# A nanobody against the helical face of Pcc1

The target, transcription factor Pcc1 from the DPANN group of archaea, poses a problem of mixed chemistry. Its helices expose a hydrophobic patch bordered by glutamates and lysines, so a binder has to cover the greasy surface while accommodating charges of both signs.

The target sequence: MKFRSKLSVYDDPATLHNVFSPEIEERARSQVSLKKAKGHVEFDIKADDAVAFRATVNSLMKLLLVFEKMKVLADGK

The starting nanobody: QVQLVETGGGLVQPGGSLRLSCTASGFTVSRHIMTWYRQAPGKQRELVAVILSYKDITNYTDSVRGRFTISRDNTKNMVYLQMNSLKPEDTAVYYCNVPIFDSWGQGTQVTVSS

Predicted complex (target, then binder):
């Protein structure tokens, strides 16, 4: 089975693209690409199997959670 | 294999300073978001400091802002936490973390007491 997903993150696209571009890497059974759009970024996720898909999504979520916490810390929330 | 080793913890008096070091292997620290967490006895692990791969932008939890500084040395593949004006409430085990790999060190104990 092959998997594909798009994840849109609605925040400053220039900041998001600059922060996450160095983190993105091609894996043996999956890949992630990052695109700026107006008002958001898109993560395009492709994987060759369910295990690779889950691992890729989990890695992205861990990064996004830290970024969200970082913004909350900056806002004093 | 991704590994993180924290060093530099110890016993210090209130108002003192310590510098924690995190030695990374198996990846390049300059390409990744790096974090410091701490866990005091009986408490949940809390985020203390973040350094972004982009422009080395940093942020801190409110209780340490102005006292702690996260930095890195890309040539040594190391991350630091400079802790100044230490208080008893800073007593905890401090952990270095790289979120993309969900990798943690074993931690280093910091104890602030008179």
């Amino acid at each position: 089975m092959k998997f594909r997903s798009k994840l849109s993150v609605y925040d400053d696209p220039a900041t998001l693209h600059n922060v996450f571009s160095p983190e993105i890497e091609e894996r043996a059974r999956s890949q992630v690409s990052l695109k700026k759009a107006k008002g958001h970024v898109e993560f395009d996720i492709k994987a060759d199997d369910a295990v690779a898909f889950r691992a890729t999504v989990n890695s992205l979520m861990k990064l996004l959670l830290v970024f969200e916490k970082m913004k909350v810390l900056a806002d004093g929330k | 294999q991704v590994q993180l080793v924290e060093t530099g913890g110890g016993l210090v008096q209130p108002g003192g300073s310590l510098r924690l070091s995190c030695t990374a292997s198996g990846f390049t620290v300059s390409r990744h978001i790096m974090t410091w967490y701490r866990q005091a006895p009986g408490k949940q692990r809390e985020l203390v400091a973040v350094i972004l791969s982009y422009k080395d932008i940093t942020n801190y939890t409110d209780s340490v802002r102005g006292r702690f500084t996260i930095s890195r040395d890309n040539t040594k593949n190391m991350v630091y936490l400079q802790m100044n004006s230490l208080k008893p409430e800073d007593t905890a085990v401090y952990y270095c973390n790289v979120p993309i790999f969900d990798s943690w060190g074993q931690g280093t104990q910091v104890t602030v007491s008179s």

Numbering is sequential along each chain and follows no antibody scheme. All structures and outcomes here come from computation, not from measured binding. Each design is compared with the parent sequence, meaning the best one so far.

## The binder's CDR3 and CDR1

Does I100Y tend to improve or spoil binding? It is predicted to improve it, and is carried forward. The binder's CDR3 isoleucine lies against target S59 and L63, with a backbone hydrogen bond to S59. Tyrosine keeps all this and reaches target E23, while binder R31 gains contacts with target I24 and E25. The longer ring plausibly bridges helix and acidic loop.

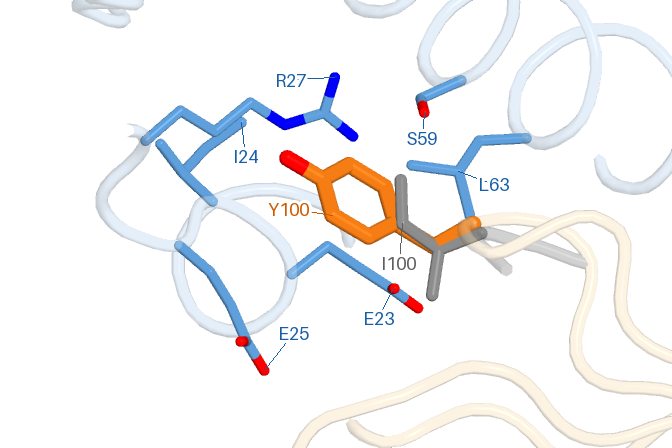
I100Y near target E23, S59 and L63, with the old side chain gray, the new one orange and target residues blue. Here and below, any dashes link polar atoms that lie close in one sampled model; only those that persist from model to model count as bonds in the text.

Should we keep or toss T28S with T35V? Keep: predicted binding improves, and both join the parent sequence. Binder position 28 makes no steady contact either way. At 35, threonine only grazes target V66, whereas valine settles against it. Swapping a hydroxyl for a methyl suits that nonpolar neighbour, though neither substitution is tested alone.

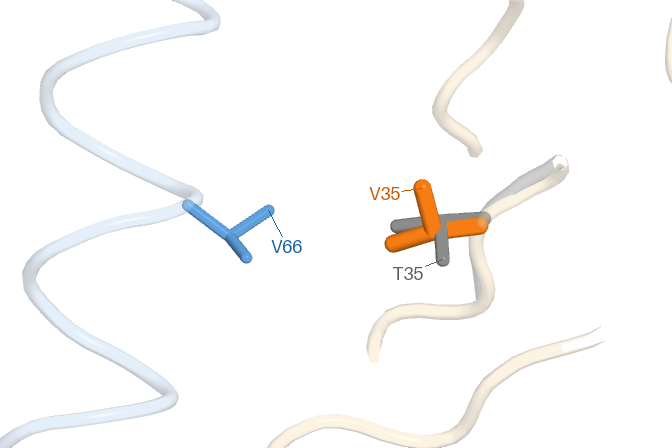
T35V beside target V66.

## The target's hydrophobic patch and its edges

How does the L52P design bind compared with the parent sequence? Far more weakly, the prediction says. The CDR2 leucine spans target V19 and M70, while proline hardly reaches M70. Lost hydrophobic cover is a likely cause, and proline may also distort the loop.

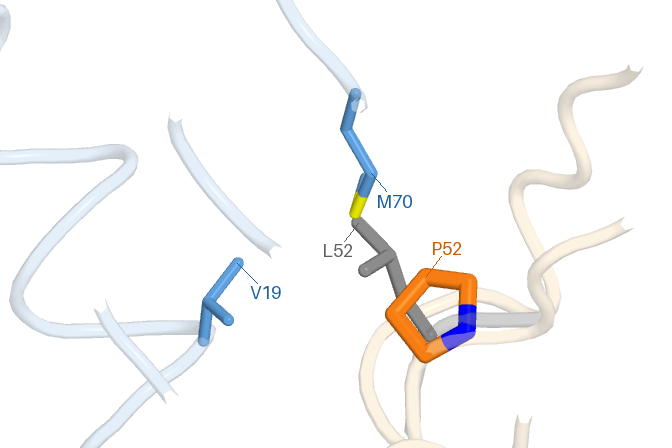
L52P with target V19 and M70.

Could Y54K give the binder a tighter hold? No, the predicted hold is much looser. This CDR2 tyrosine rests on target N18 and V19 and hydrogen-bonds to N18. Lysine merely brushes N18, suggesting that a flexible, charged chain is a poor replacement for a flat ring here.

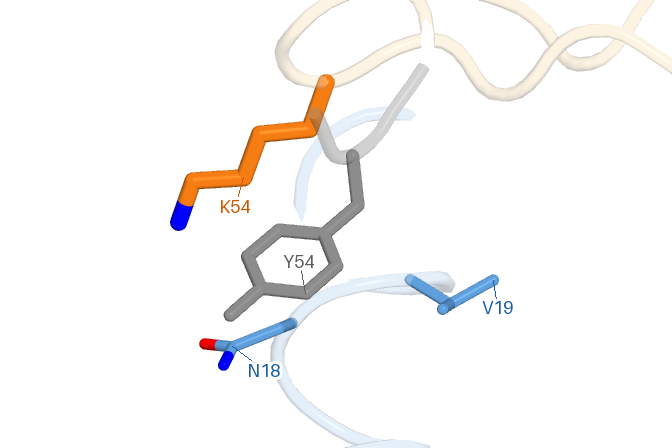
Y54K with target N18 and V19.

Do R31S and P99V together help or harm binding? They are predicted to harm it greatly. In CDR1, R31 forms a salt bridge with target E25 and hydrogen bonds to the backbone of P22 and I24, all of which serine loses. In CDR3, valine retains proline's contacts with target K62, L63 and V66. The visible damage points to R31S, but the pairing prevents a firm verdict.

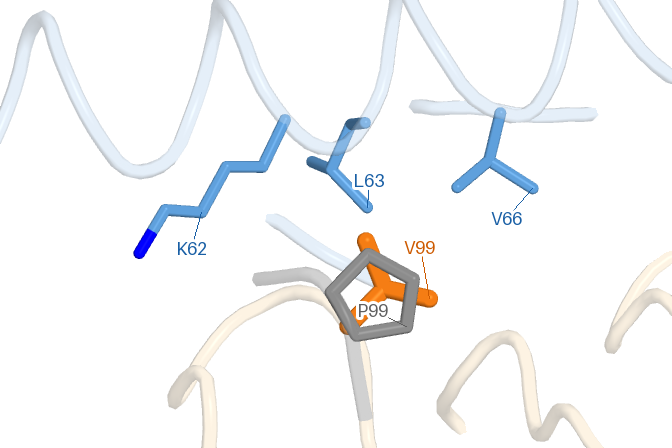
P99V with target K62, L63 and V66.

Is N59R one to keep or toss? Keep: computed binding improves, so it enters the parent sequence. The CDR2 asparagine contacts target M70 and L73, hydrogen-bonding to the M70 backbone. Arginine gives up that bond but stretches along M70, L73, A74 and D75, and binder Y60 gains a backbone-to-backbone hydrogen bond with A74. The benefit seems to be broader engagement of the target's tail.

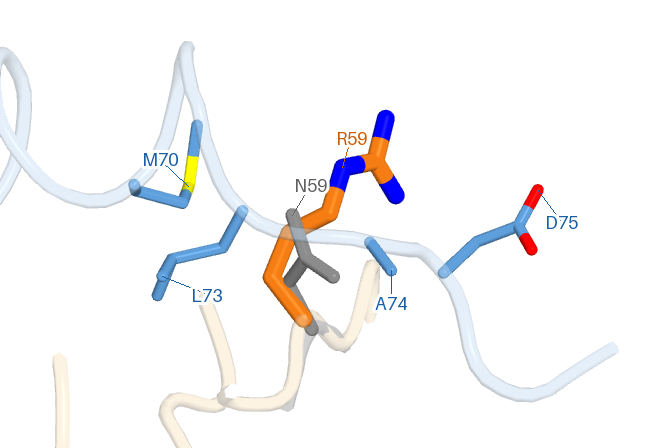
N59R along target M70, L73, A74 and D75.

How does a design with I33V and R59F compare? It is expected to bind more weakly. Valine preserves the CDR1 backbone hydrogen bond to target E23 and adds contact with L63. Phenylalanine keeps target M70 and A74 but loses L73 and D75, and binder Y60 loses its backbone bond. Releasing the tail may explain the drop, although I33V could contribute.

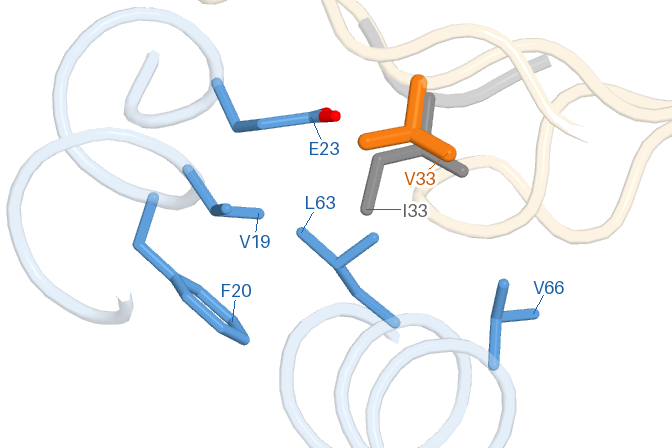
I33V with target V19, E23 and L63.

## Around the target's acidic loop

Could Y100R tighten the hold? No, it loosens in the model. Tyrosine in the parent sequence covers target E23, E25, S59 and L63 and hydrogen-bonds to the E25 backbone. Arginine finds hydrogen bonds to E23 and S59 but sits near the target's R27, and binder R31 loses its salt bridge. Charge repulsion may outweigh the appeal of the nearby glutamates.

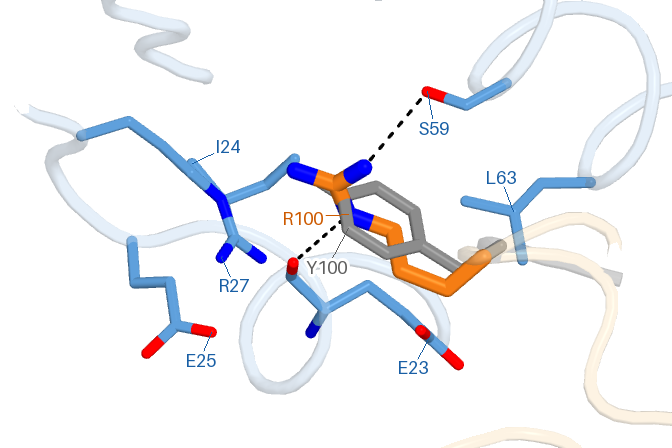
Y100R with target E23, E25 and R27.

Does I33P tend to improve or spoil binding? It spoils predicted binding badly. Proline gains contact with target V19 and L63, but the backbone hydrogen bond to E23 disappears, and binder R31 and H32 lose contacts with target E25. Proline has no amide hydrogen to donate, which probably unseats this stretch of CDR1.

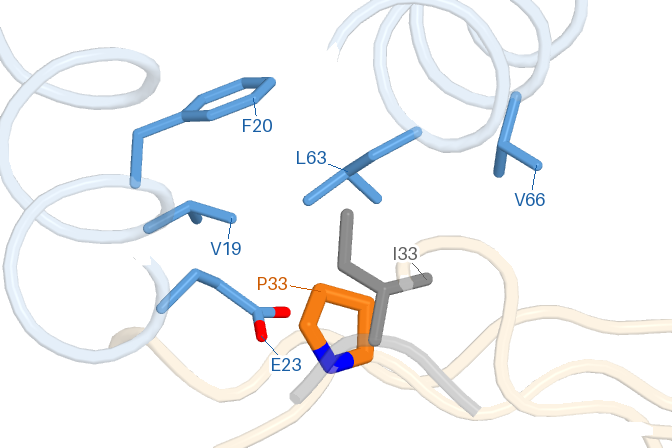
I33P with target V19, E23 and L63.

Is the pair R31L and H32Q worth keeping? No, computed binding is far worse. Leucine only skims the target loop that arginine holds through a salt bridge and hydrogen bonds. Glutamine still hydrogen-bonds to target E23 and E25 but lacks histidine's close packing against them. Either loss could matter.

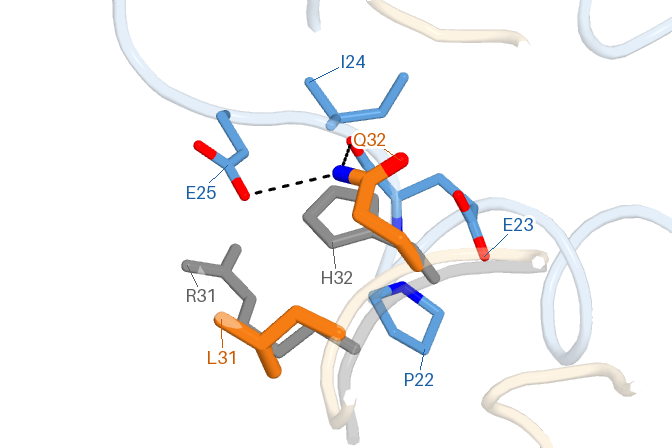
R31L and H32Q with target P22, E23 and E25.

How does the I33L design compare with the parent sequence? Its predicted binding is about the same, and it is not adopted. Leucine retains the backbone bond to target E23 and adds contact with L63 and V66, while binder R31 loses some packing against target E25. At position 33, the backbone bond appears to count for more than extra side-chain contact.

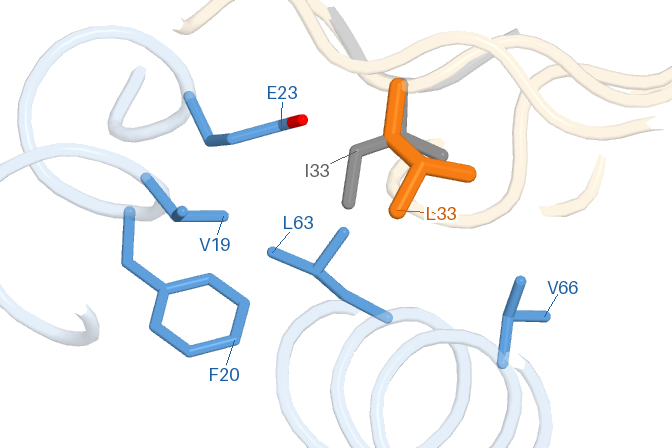
I33L with target E23, L63 and V66.

## Beside the target's N18 and V19

Could S53W strengthen the grip? No, the modelled grip is weaker. The CDR2 serine makes only glancing contact with target V19 and P22, whereas tryptophan lies against P22 and hydrogen-bonds to the V19 backbone. These apparent gains do not explain the result.

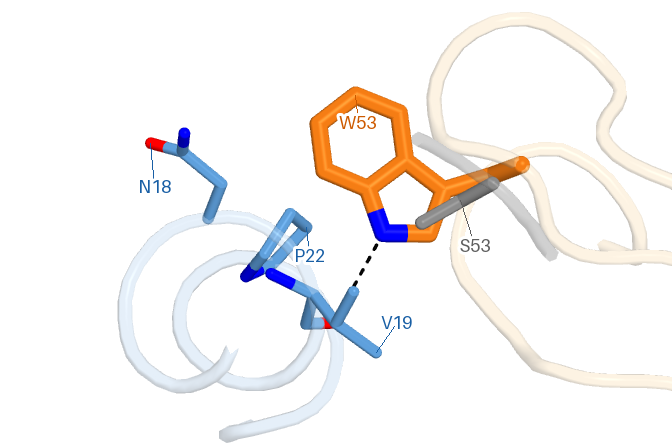
S53W with target V19 and P22.

Does Y54R help or hurt binding? It hurts severely, according to the prediction. Arginine gives up tyrosine's hydrogen bond to target N18 and its packing on N18 and V19. As with lysine, a long cationic chain seems unable to settle on this uncharged spot.

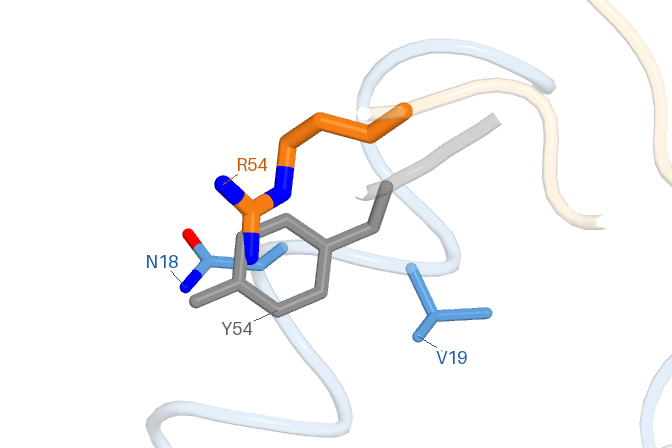
Y54R with target N18 and V19.

## Across the target's helices

Should R59K with Y100F be kept or tossed? Tossed, since predicted binding worsens. Lysine forms a salt bridge with target D75 but drops A74. Phenylalanine stays on target E23, S59 and L63 but loses tyrosine's packing and hydrogen bond at E25. Both substitutions look conservative, and their effects cannot be separated.

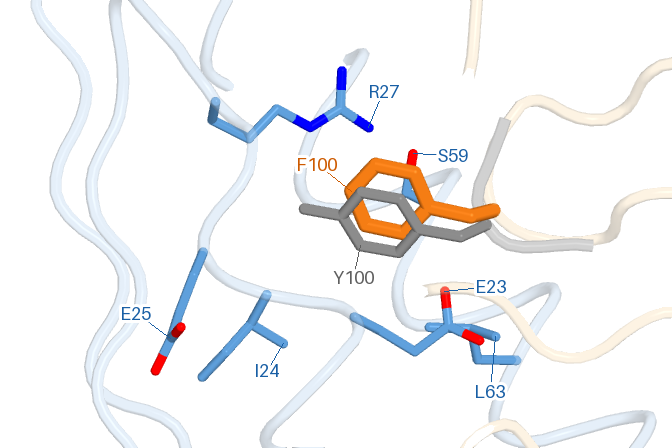
Y100F with target E23, E25, S59 and L63.

How does Y100L bind relative to the parent sequence? More weakly, by prediction. Leucine keeps the backbone bond to target S59 and still touches E23, but loses E25 and L63. Like the original isoleucine, it apparently lacks the reach to join helix and loop as tyrosine does.

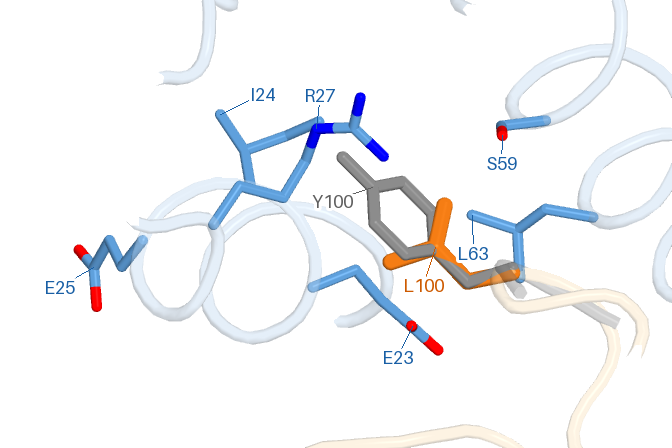
Y100L with target E23, E25, S59 and L63.

Could V50W and F101R together give a tighter hold? No, a far looser one is predicted. In CDR2, tryptophan keeps target M70 but trades valine's V66 contact for F67. In CDR3, phenylalanine just grazes target E25, and arginine makes no steady contact. Binder R31 and H32 also lose contacts with E25, so added bulk may shift the interface, though either substitution could be responsible.

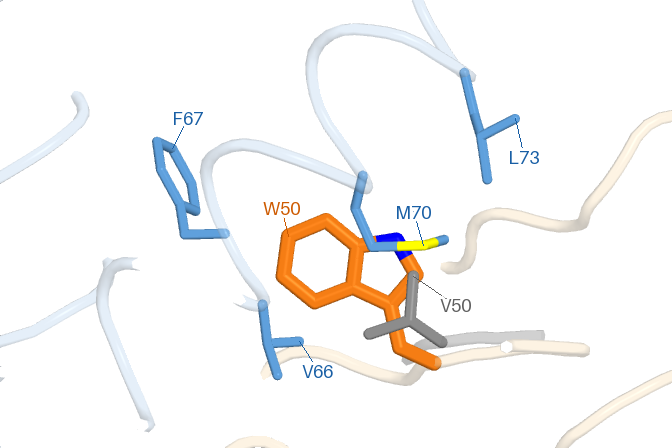
V50W with target V66, F67 and M70.

Does Y54F tend to improve or spoil binding? It seems to do neither in the model, and the parent sequence stays. Phenylalanine loses the hydrogen bond to target N18 but still covers N18 and V19. Set beside lysine and arginine, this suggests that the ring matters and the hydroxyl is dispensable.

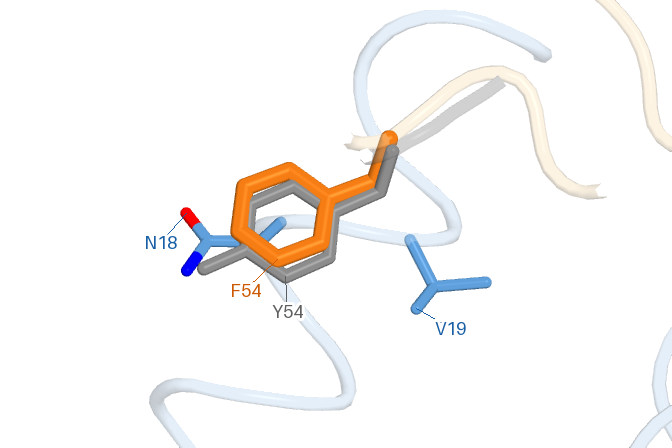
Y54F with target N18 and V19.

Should we keep or toss T58V with P99Y? Toss: expected binding falls sharply. The CDR2 threonine has slight contact with target A74 and D75, and valine has no steady contact. Of proline's target partners K62, L63 and V66, tyrosine retains only V66. A large ring may fit poorly there, but this design cannot isolate its effect.

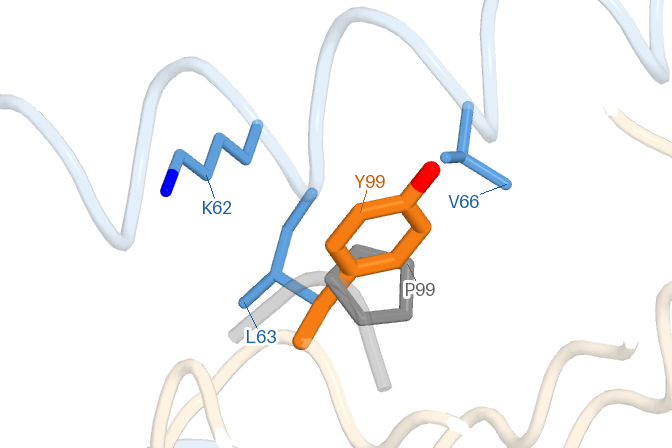
P99Y with target K62, L63 and V66.

How does P99W compare with the parent sequence? Its predicted binding is far weaker. Proline nestles against target K62, L63 and V66, but with tryptophan the model cannot place the binder reliably, so new contacts are unknown. Every design replacing this proline fares badly, even with valine, hinting that its hold on the backbone matters along with its size.

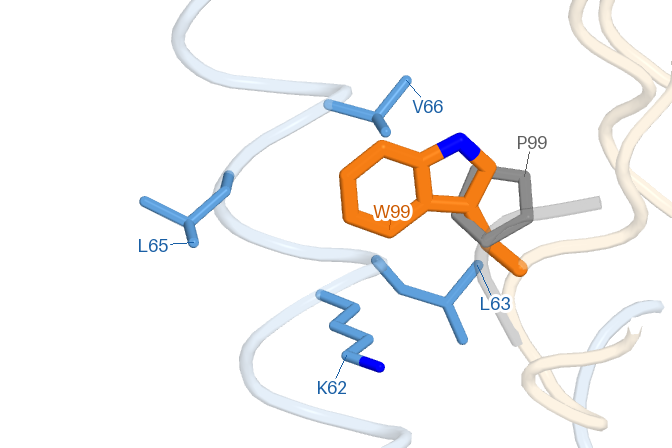
P99W with target K62, L63, L65 and V66.

## What this face of Pcc1 wants

The best design carries T28S, T35V, N59R and I100Y. It is predicted to bind far better than the starting nanobody, with a confidently modelled interface.

Its sequence: QVQLVETGGGLVQPGGSLRLSCTASGFSVSRHIMVWYRQAPGKQRELVAVILSYKDITRYTDSVRGRFTISRDNTKNMVYLQMNSLKPEDTAVYYCNVPYFDSWGQGTQVTVSS

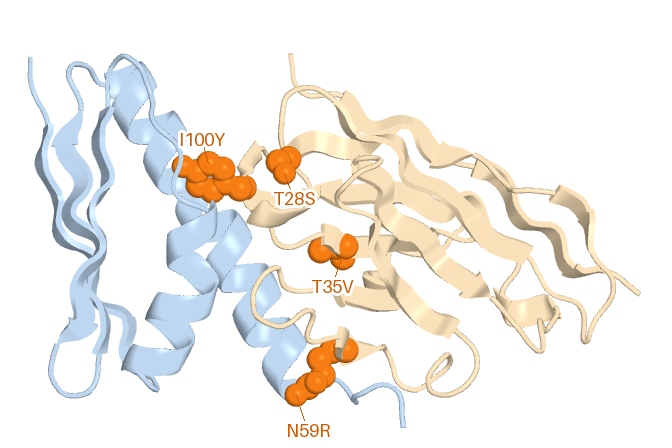
The final complex, with the target pale blue, the binder pale orange and side chains that differ from the start as orange spheres.

The predictions favor modest hydrophobic side chains in the centre: binder V35, V50, L52 and P99 over target L63, V66 and M70. At the acidic loop they favor binder R31 and H32 facing target E23 and E25, an aliphatic residue at 33 that keeps its backbone hydrogen bond, and tyrosine at 100 linking loop to helix. At the edges they favor an aromatic ring at binder 54 against target N18 and V19, and arginine at binder 59 along the tail, while binder D102 pairs with target K62.

They disfavor proline at binder 33 or 52, positive charge at 54 or 100, and tryptophan at 53 or 99. Removing R31 or enlarging V50 also looks risky, though that evidence comes only from paired substitutions.